Biochemist: The target is a bacterial YopX protein domain-containing protein, with the sequence MGKKWPTNENIHIGGIFKETFRDECGSSCAFYQVVGKRAKTLVELRPIRGEDFVDETCNLGLGQVLVRPLPGQFFEDAEIITVGVCTPSAIDGRNWLHGRGEDSWRCFSEMRDGEIAHLSGYDGFYAIDKLKKEGKLPS

The starting minibinder is MSRQEQYLKLAKKFMEEKAAQGLSNEEIMVQLVKELKKQGYKFKLKNGKILDDDEAVPLMQVYLRENADDDPSKEEFINVILDFLKLVLR

Predicted starting complex, target first:
């Protein structure tokens, strides 16, 4: 901790962050909500639930699966994770958080009001199939 | 020349040119990521994650903080970013 890390002063309790994992087959998204801050440079995140839905106006009627965060809907057993703060994006000022130690490869982007995420590839197929089984889409 | 040697030479030259133009380290990282993706390179972690344009810069910031002085010279900055590229650029 002899290095000068960015401070957490601009990260707000209740703020929503997303983490994505994309590979050749598709992408997935997880959402987190800020529940605390520690020492001037650290932020505490709790995972929160997301909601899948389909925008059927896309892809010539095939639809696109979208995911939105559900603030306050925490997973009961999920571990709180402590993360560091990045310098805000030079492009758009967006805040970023980063994992620590063995998790330093993990990064979390601030979600702005009304922003949603989308699934692709195999993850999209499974989400559509799930919604059909739950009666939320026509078979 | 190997593919790695090629992109490291490209990246080094690009960063040196941008530094000579007076761009900040943050601006250089953003433009470097855009240029490398334009050239067809991918940023991929060993665990298989492909980094979006927006994700590579935060990870460079972390790597830089862990591997360079707090106020690095342009030479140190460039060399540390080249080391990062060796880990992730495909």
């Amino acid at each position: 901790m002899g290095k000068k890390w960015p401070t957490n002063e601009n990260i707000h309790i209740g703020g929503i962050f997303k983490e994505t994992f994309r590979d050749e087959c598709g992408s997935s998204c997880a959402f987190y909500q800020v529940v605390g801050k520690r020492a001037k440079t650290l932020v505490e995140l709790r995972p929160i639930r997301g909601e899948d839905f389909v925008d059927e106006t896309c892809n010539l009627g095939l639809g696109q699966v979208l995911v939105r965060p559900l603030p306050g809907q925490f997973f009961e057993d999920a571990e709180i994770i402590t993360v560091g703060v990045c310098t805000p994006s030079a492009i758009d000022g967006r805040n970023w958080l980063h994992g620590r130690g063995e998790d330093s490869w993990r990064c979390f982007s601030e979600m702005r009001d009304g922003e949603i995420a989308h699934l692709s590839g195999y993850d999209g197929f499974y989400a559509i199939d799930k919604l059909k089984k739950e009666g939320k889409l026509p078979s | 020349m190997s593919r790695q040697e090629q992109y490291l030479k490209l990246a080094k030259k690009f960063m040196e040119e941008k530094a000579a133009q007076g761009l900040s380290n943050e601006e250089i990282m953003v433009q470097l990521v855009k240029e490398l993706k334009k050239q067809g390179y991918k940023f991929k972690l060993k665990n298989g994650k492909i980094l979006d344009d927006d994700e590579a810069v935060p990870l460079m910031q972390v790597y830089l903080r862990e591997n360079a002085d707090d106020d690095p010279s342009k030479e140190e900055f460039i060399n540390v970013i080249l080391d990062f590229l060796k880990l992730v650029l495909r």

Structural biologist: All the structures and effects we discuss are predictions from a model, with no experimental test behind them.

Biochemist: The first step is E26K, in the binder's second helix. Is predicted binding diminished?

Structural biologist: Yes, greatly. Glu26 only grazes the target's Thr87 and Ala90, yet with lysine the binder has no reliable placement. Charge reversal may matter, but such slight contacts don't explain the loss. The starting design remains the running best.

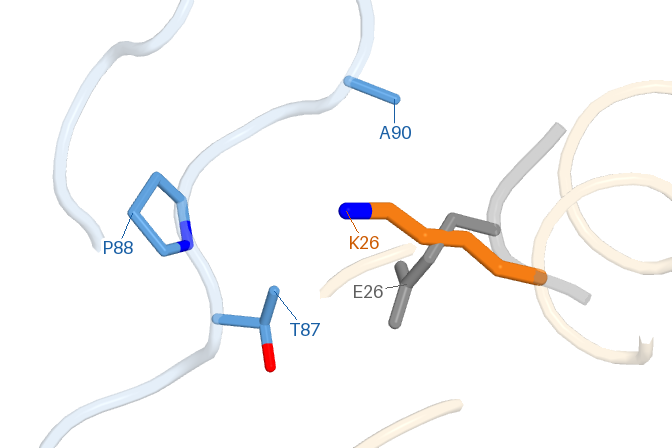
E26K near the target's Thr87, Pro88 and Ala90, with the old side chain gray, the new one orange and target residues blue. Here and below, any dashes link polar atoms that lie close in one sampled model; the text follows the consensus of the predictions, so the two can differ.

Biochemist: What is the expected outcome of E55T, in the third helix?

Structural biologist: Probably much weaker binding. Glu55 rests against the target's Trp96 and Cys107, and with threonine the complex becomes uncertain. A short, branched, neutral side chain may be unable to span that gap.

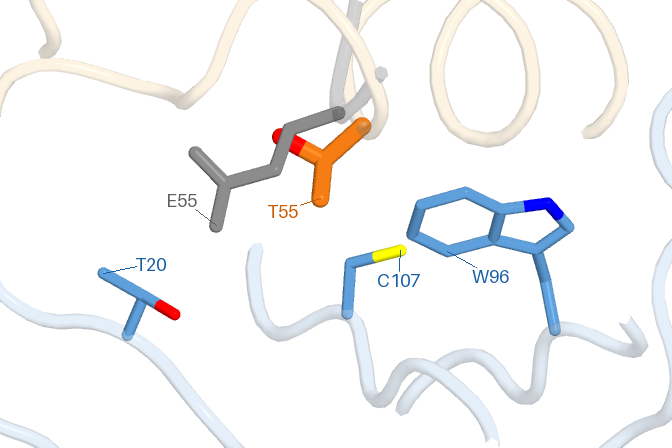
E55T with the target's Thr20, Trp96 and Cys107.

Biochemist: Is K49E+R65K predicted to bind worse than the running best?

Structural biologist: Yes, far worse, with no dependable binding position. In the running best, loop residue Lys49 hydrogen-bonds to the target's Thr20 backbone and lies against Phe21 and Trp105. Arg65, in the third helix, bonds to the target's Lys4 backbone and touches Trp5 and Pro6. Either replacement could be responsible.

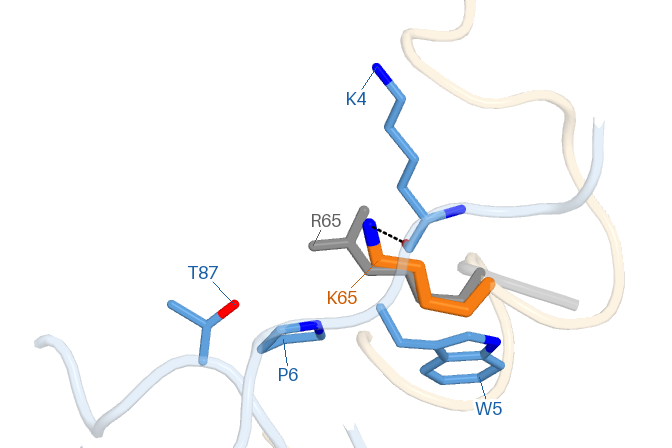
R65K with the target's Lys4, Trp5, Pro6 and Thr87.

Biochemist: Is the loop variant L51Q modelled as worse at binding the target?

Structural biologist: Yes, much worse. Leu51 hardly reaches the target's Arg22, yet the glutamine variant cannot be placed convincingly. Perhaps leucine's hydrophobic side chain supports the binder's own loop.

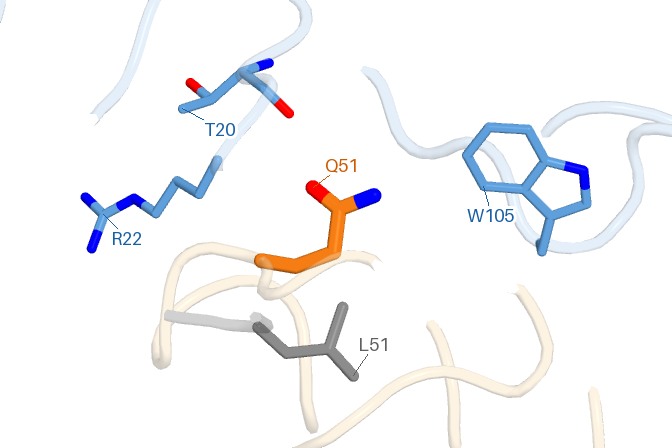
L51Q with the target's Thr20, Arg22 and Trp105.

Biochemist: True or false: G48R, in that same loop, strengthens predicted binding.

Structural biologist: False; it gets much weaker. Both residues merely skim the target's Arg22 and Asp23. The binder gains contacts with Trp105 and Cys107 while losing some with Phe21 and Lys4, a trade that doesn't clearly explain the drop. The loop may need glycine's backbone freedom.

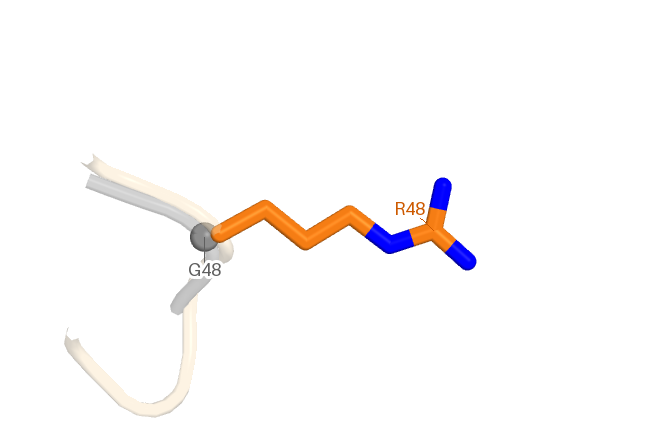
G48R, with no target residue close enough to draw.

Biochemist: Is computed binding diminished with E55D?

Structural biologist: Yes, sharply, and no convincing complex emerges. Aspartate keeps the charge but is one methylene shorter. Together with the threonine result, that suggests the binder needs glutamate's reach toward the target's Trp96 and Cys107.

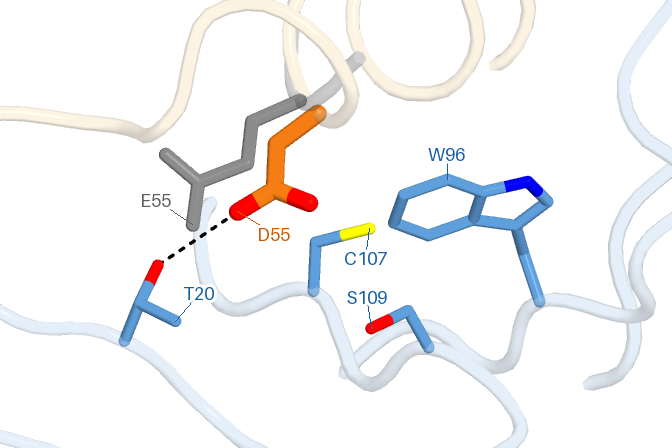
E55D with the target's Thr20, Trp96, Cys107 and Ser109.

Biochemist: What should we expect from Q61I, in the third helix?

Structural biologist: Probably a large loss of binding. Gln61 touches the target's Thr87 and hydrogen-bonds to its backbone. Isoleucine's side chain cannot make that bond, which may be why the binder's position becomes uncertain.

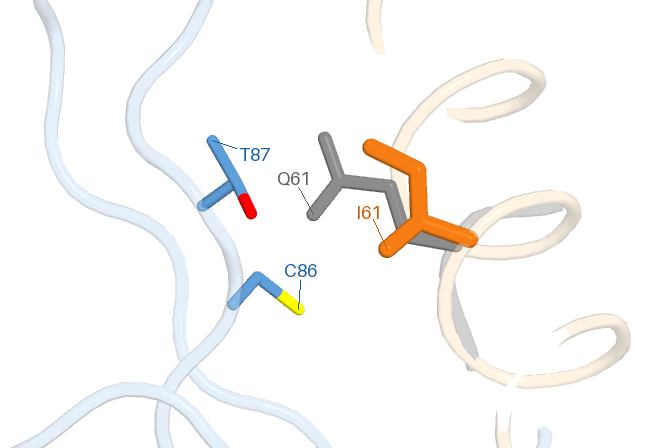
Q61I with the target's Cys86 and Thr87.

Biochemist: Does E55K+L59T, both in that helix, come out worse than the running best?

Structural biologist: Yes, predicted binding is far worse, with no trustworthy arrangement. Lysine reverses the charge beside the target's Trp96 and Cys107, while threonine offers less hydrophobic surface than Leu59 presents to Trp105. Both could hurt, and this step cannot separate them.

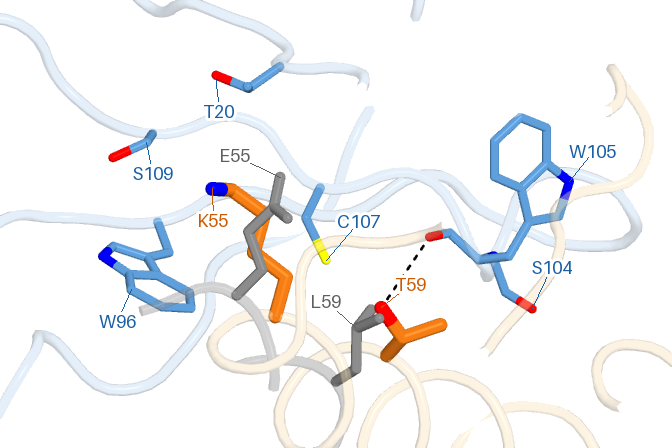
E55K+L59T with the target's Trp96, Trp105 and Cys107.

Biochemist: Is I50L+R65M expected to be worse at binding the target?

Structural biologist: No, it is better, and becomes the running best. In the loop, Leu50 keeps isoleucine's backbone-to-backbone hydrogen bond with the target's Arg22, though it no longer touches Glu24. Met65 gives up arginine's bond to Lys4, but lies along the target's Lys3, Lys4 and Trp5, with a backbone hydrogen bond to Lys3. Elsewhere, the binder's Leu59 reaches Cys107, and its Lys44 loses a salt bridge to Glu24.

An uncharged chain may suit that lysine-rich stretch better than arginine does, but neither replacement can be credited alone.

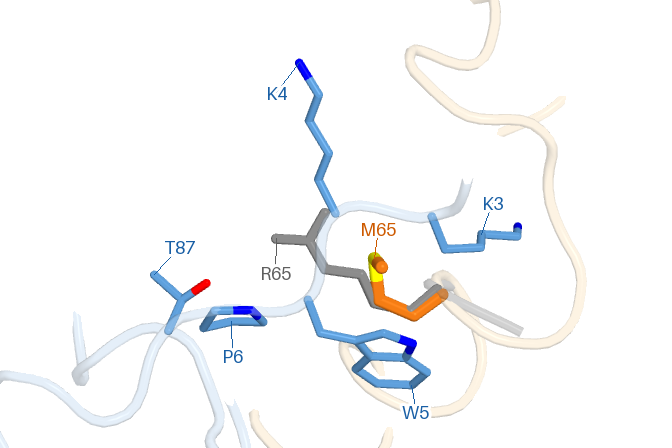
R65M with the target's Lys3, Lys4, Trp5 and Pro6.

Biochemist: True or false: adding L59W improves modelled binding.

Structural biologist: False; binding gets far weaker. Leu59 sits against the target's Trp105 and Cys107, and with tryptophan the model finds no reliable fit. The large ring probably crowds that space.

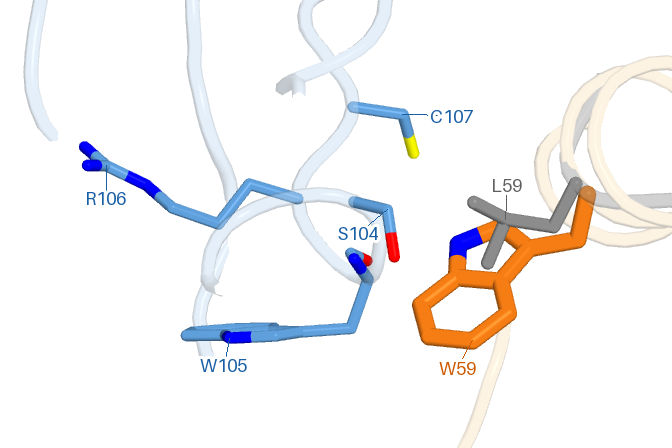
L59W with the target's Ser104, Trp105, Arg106 and Cys107.

Biochemist: Is predicted binding diminished by V62M, one helical turn along?

Structural biologist: Yes, severely. Methionine touches the target's His98 just as valine does. However, the binder's Asp54 leaves Trp96, its Gln61 switches its hydrogen bond from Thr87 to Pro88, and contacts form with Ala90 and Ile91. The longer side chain may nudge the helix out of position.

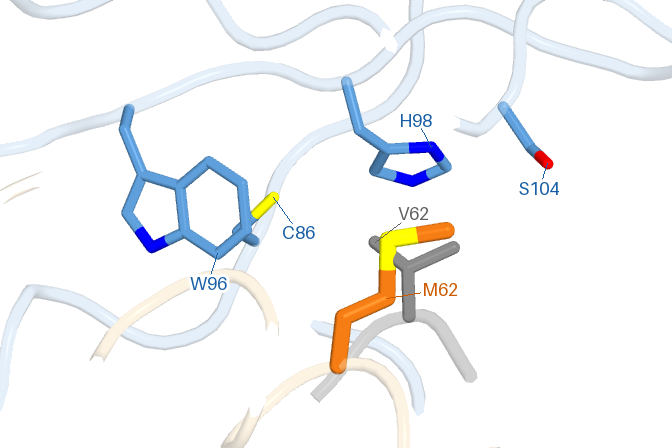
V62M with the target's Cys86, Trp96, His98 and Ser104.

Biochemist: What is the expected outcome of V62Y+Y63W?

Structural biologist: Probably diminished binding. Tyr62 reaches beyond the target's His98 to Trp5, Cys86 and Ser104, and Trp63 meets Trp105, where tyrosine has no steady contact. But the binder's Asp54 loses Trp96 and its Glu55 loses Cys107. Added bulk may gain local contacts at the expense of the overall fit, though the two replacements' effects are entangled.

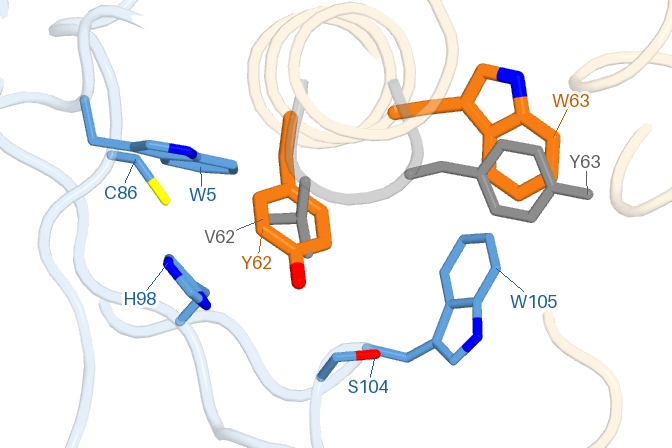
V62Y+Y63W with the target's Trp5, Cys86, His98, Ser104 and Trp105.

Biochemist: Is P58Q, also in the third helix, predicted to be worse than the running best?

Structural biologist: No, it's better, and we carry it forward alongside I50L+R65M. Pro58 touches only the target's Trp96. Gln58 keeps that contact, adds Cys86 and hydrogen-bonds to the Thr87 backbone, while Gln61 loses its own bond there. The binder's Asp54 gains a hydrogen bond to Ser89 and contact with Ile91, and the Lys44 salt bridge to Glu24 returns.

Glutamine's reach and polar tip plausibly suit this spot, and removing proline may also steady the helix.

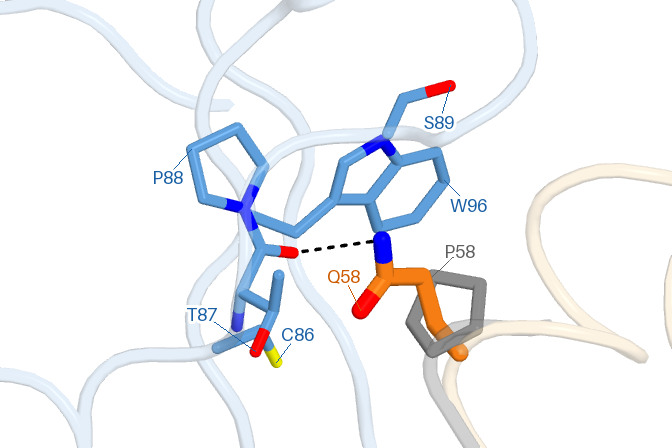
P58Q with the target's Cys86, Thr87, Ser89 and Trp96.

Biochemist: Is K34Y, in the second helix, modelled as worse at binding the target?

Structural biologist: No, it is about equivalent. Neither side chain has a lasting contact with the target, which probably explains the tolerance. The binder's Asp70 picks up a contact with the target's Lys3, without evident benefit. Lys34 stays.

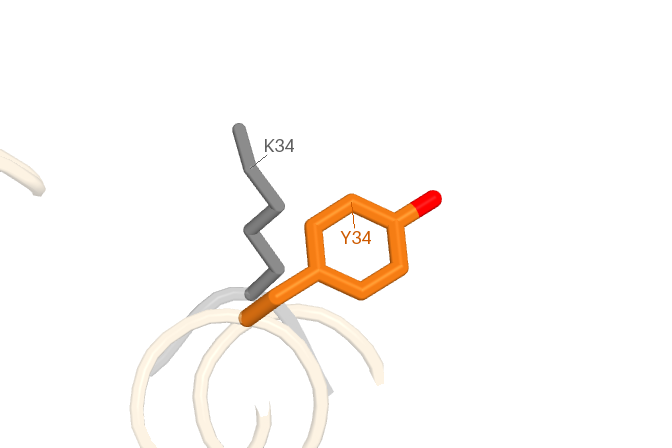
K34Y, with no target residue near enough to show.

Biochemist: True or false: A68N, in the loop after the third helix, strengthens predicted binding.

Structural biologist: False; it is essentially unchanged. Ala68 has a backbone hydrogen bond to the target's Lys3, which asparagine only brushes. The binder's Lys49 regains contact with Phe21, so perhaps the changes offset each other. We keep Ala68.

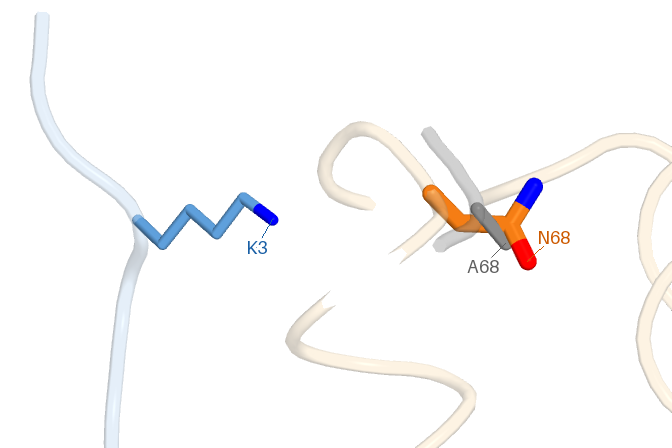
A68N with the target's Lys3.

Biochemist: Is computed binding diminished with Y63L, in the third helix?

Structural biologist: Yes, diminished. Tyr63 now grazes the target's Trp105, whereas leucine makes no steady contact. That seems too little to account for the decline, so tyrosine may also support the binder's own structure.

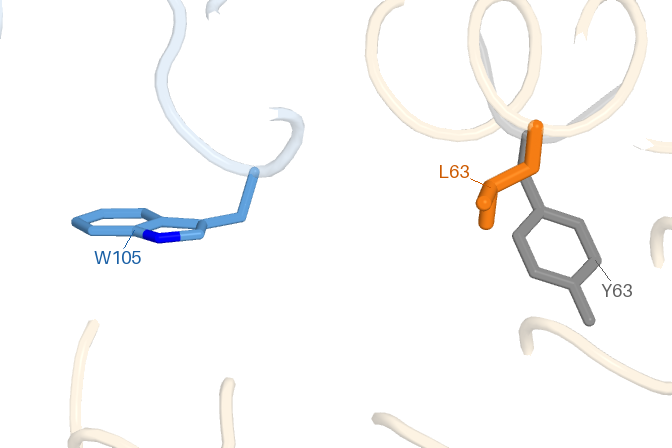
Y63L with the target's Trp105.

Biochemist: What is the expected outcome of L50W+D54F?

Structural biologist: Probably much weaker binding, with no credible docked position. Leu50 holds the target's Arg22 through backbone hydrogen bonds and touches Asp23. Asp54, in the third helix, bonds to Ser89 and lies against Ile91 and Trp96. Phenylalanine would remove a like-charge clash with the target's Asp92, but also the side chain's ability to hydrogen-bond. Either new ring might be too bulky.

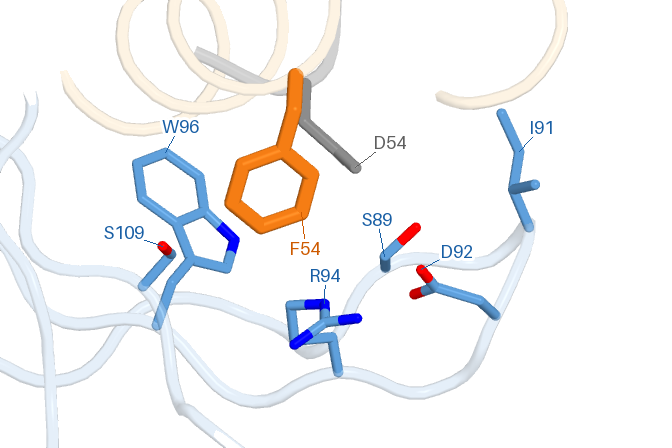
D54F with the target's Ser89, Ile91, Asp92 and Trp96.

Biochemist: Which design comes out best overall?

Structural biologist: The one carrying I50L+P58Q+R65M. It is predicted to bind far better than the starting design, with a confidently modelled interface. Its sequence is MSRQEQYLKLAKKFMEEKAAQGLSNEEIMVQLVKELKKQGYKFKLKNGKLLDDDEAVQLMQVYLMENADDDPSKEEFINVILDFLKLVLR

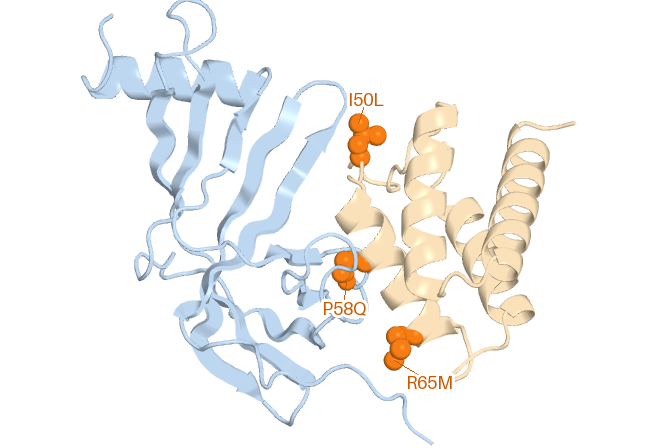
The whole final complex, with the target pale blue, the binder pale orange and the side chains that differ from the start as orange spheres.

Biochemist: So what does this target want from a binder?

Structural biologist: The predictions favor a third helix with closely fitted side chains. That means glutamate at 55, reaching the target's Trp96 and Cys107 and forming a salt bridge with Arg22, and glutamine at 58, bonding to the Thr87 backbone. They favor moderate hydrophobic bulk nearby, with Leu59 against Trp105 and Cys107 and a compact Val62 against His98. Met65 along the target's Lys3 to Trp5 and Leu50 on Arg22 are favored as a pair.

Around these, the binder's Lys44 and Asp52 form salt bridges with the target's Glu24 and Arg22, Lys49 bonds to Thr20, and Asp54 bonds to Ser89. The binder's Leu45, Phe84, Leu87 and Val88 gather around the target's Trp105.

The predictions argue against shortening Glu55, enlarging Leu59 or Val62, or making Gln61 hydrophobic. They also favor keeping Glu26, Gly48, Leu51 and Tyr63, where even residues with little target contact prove costly to replace in the model.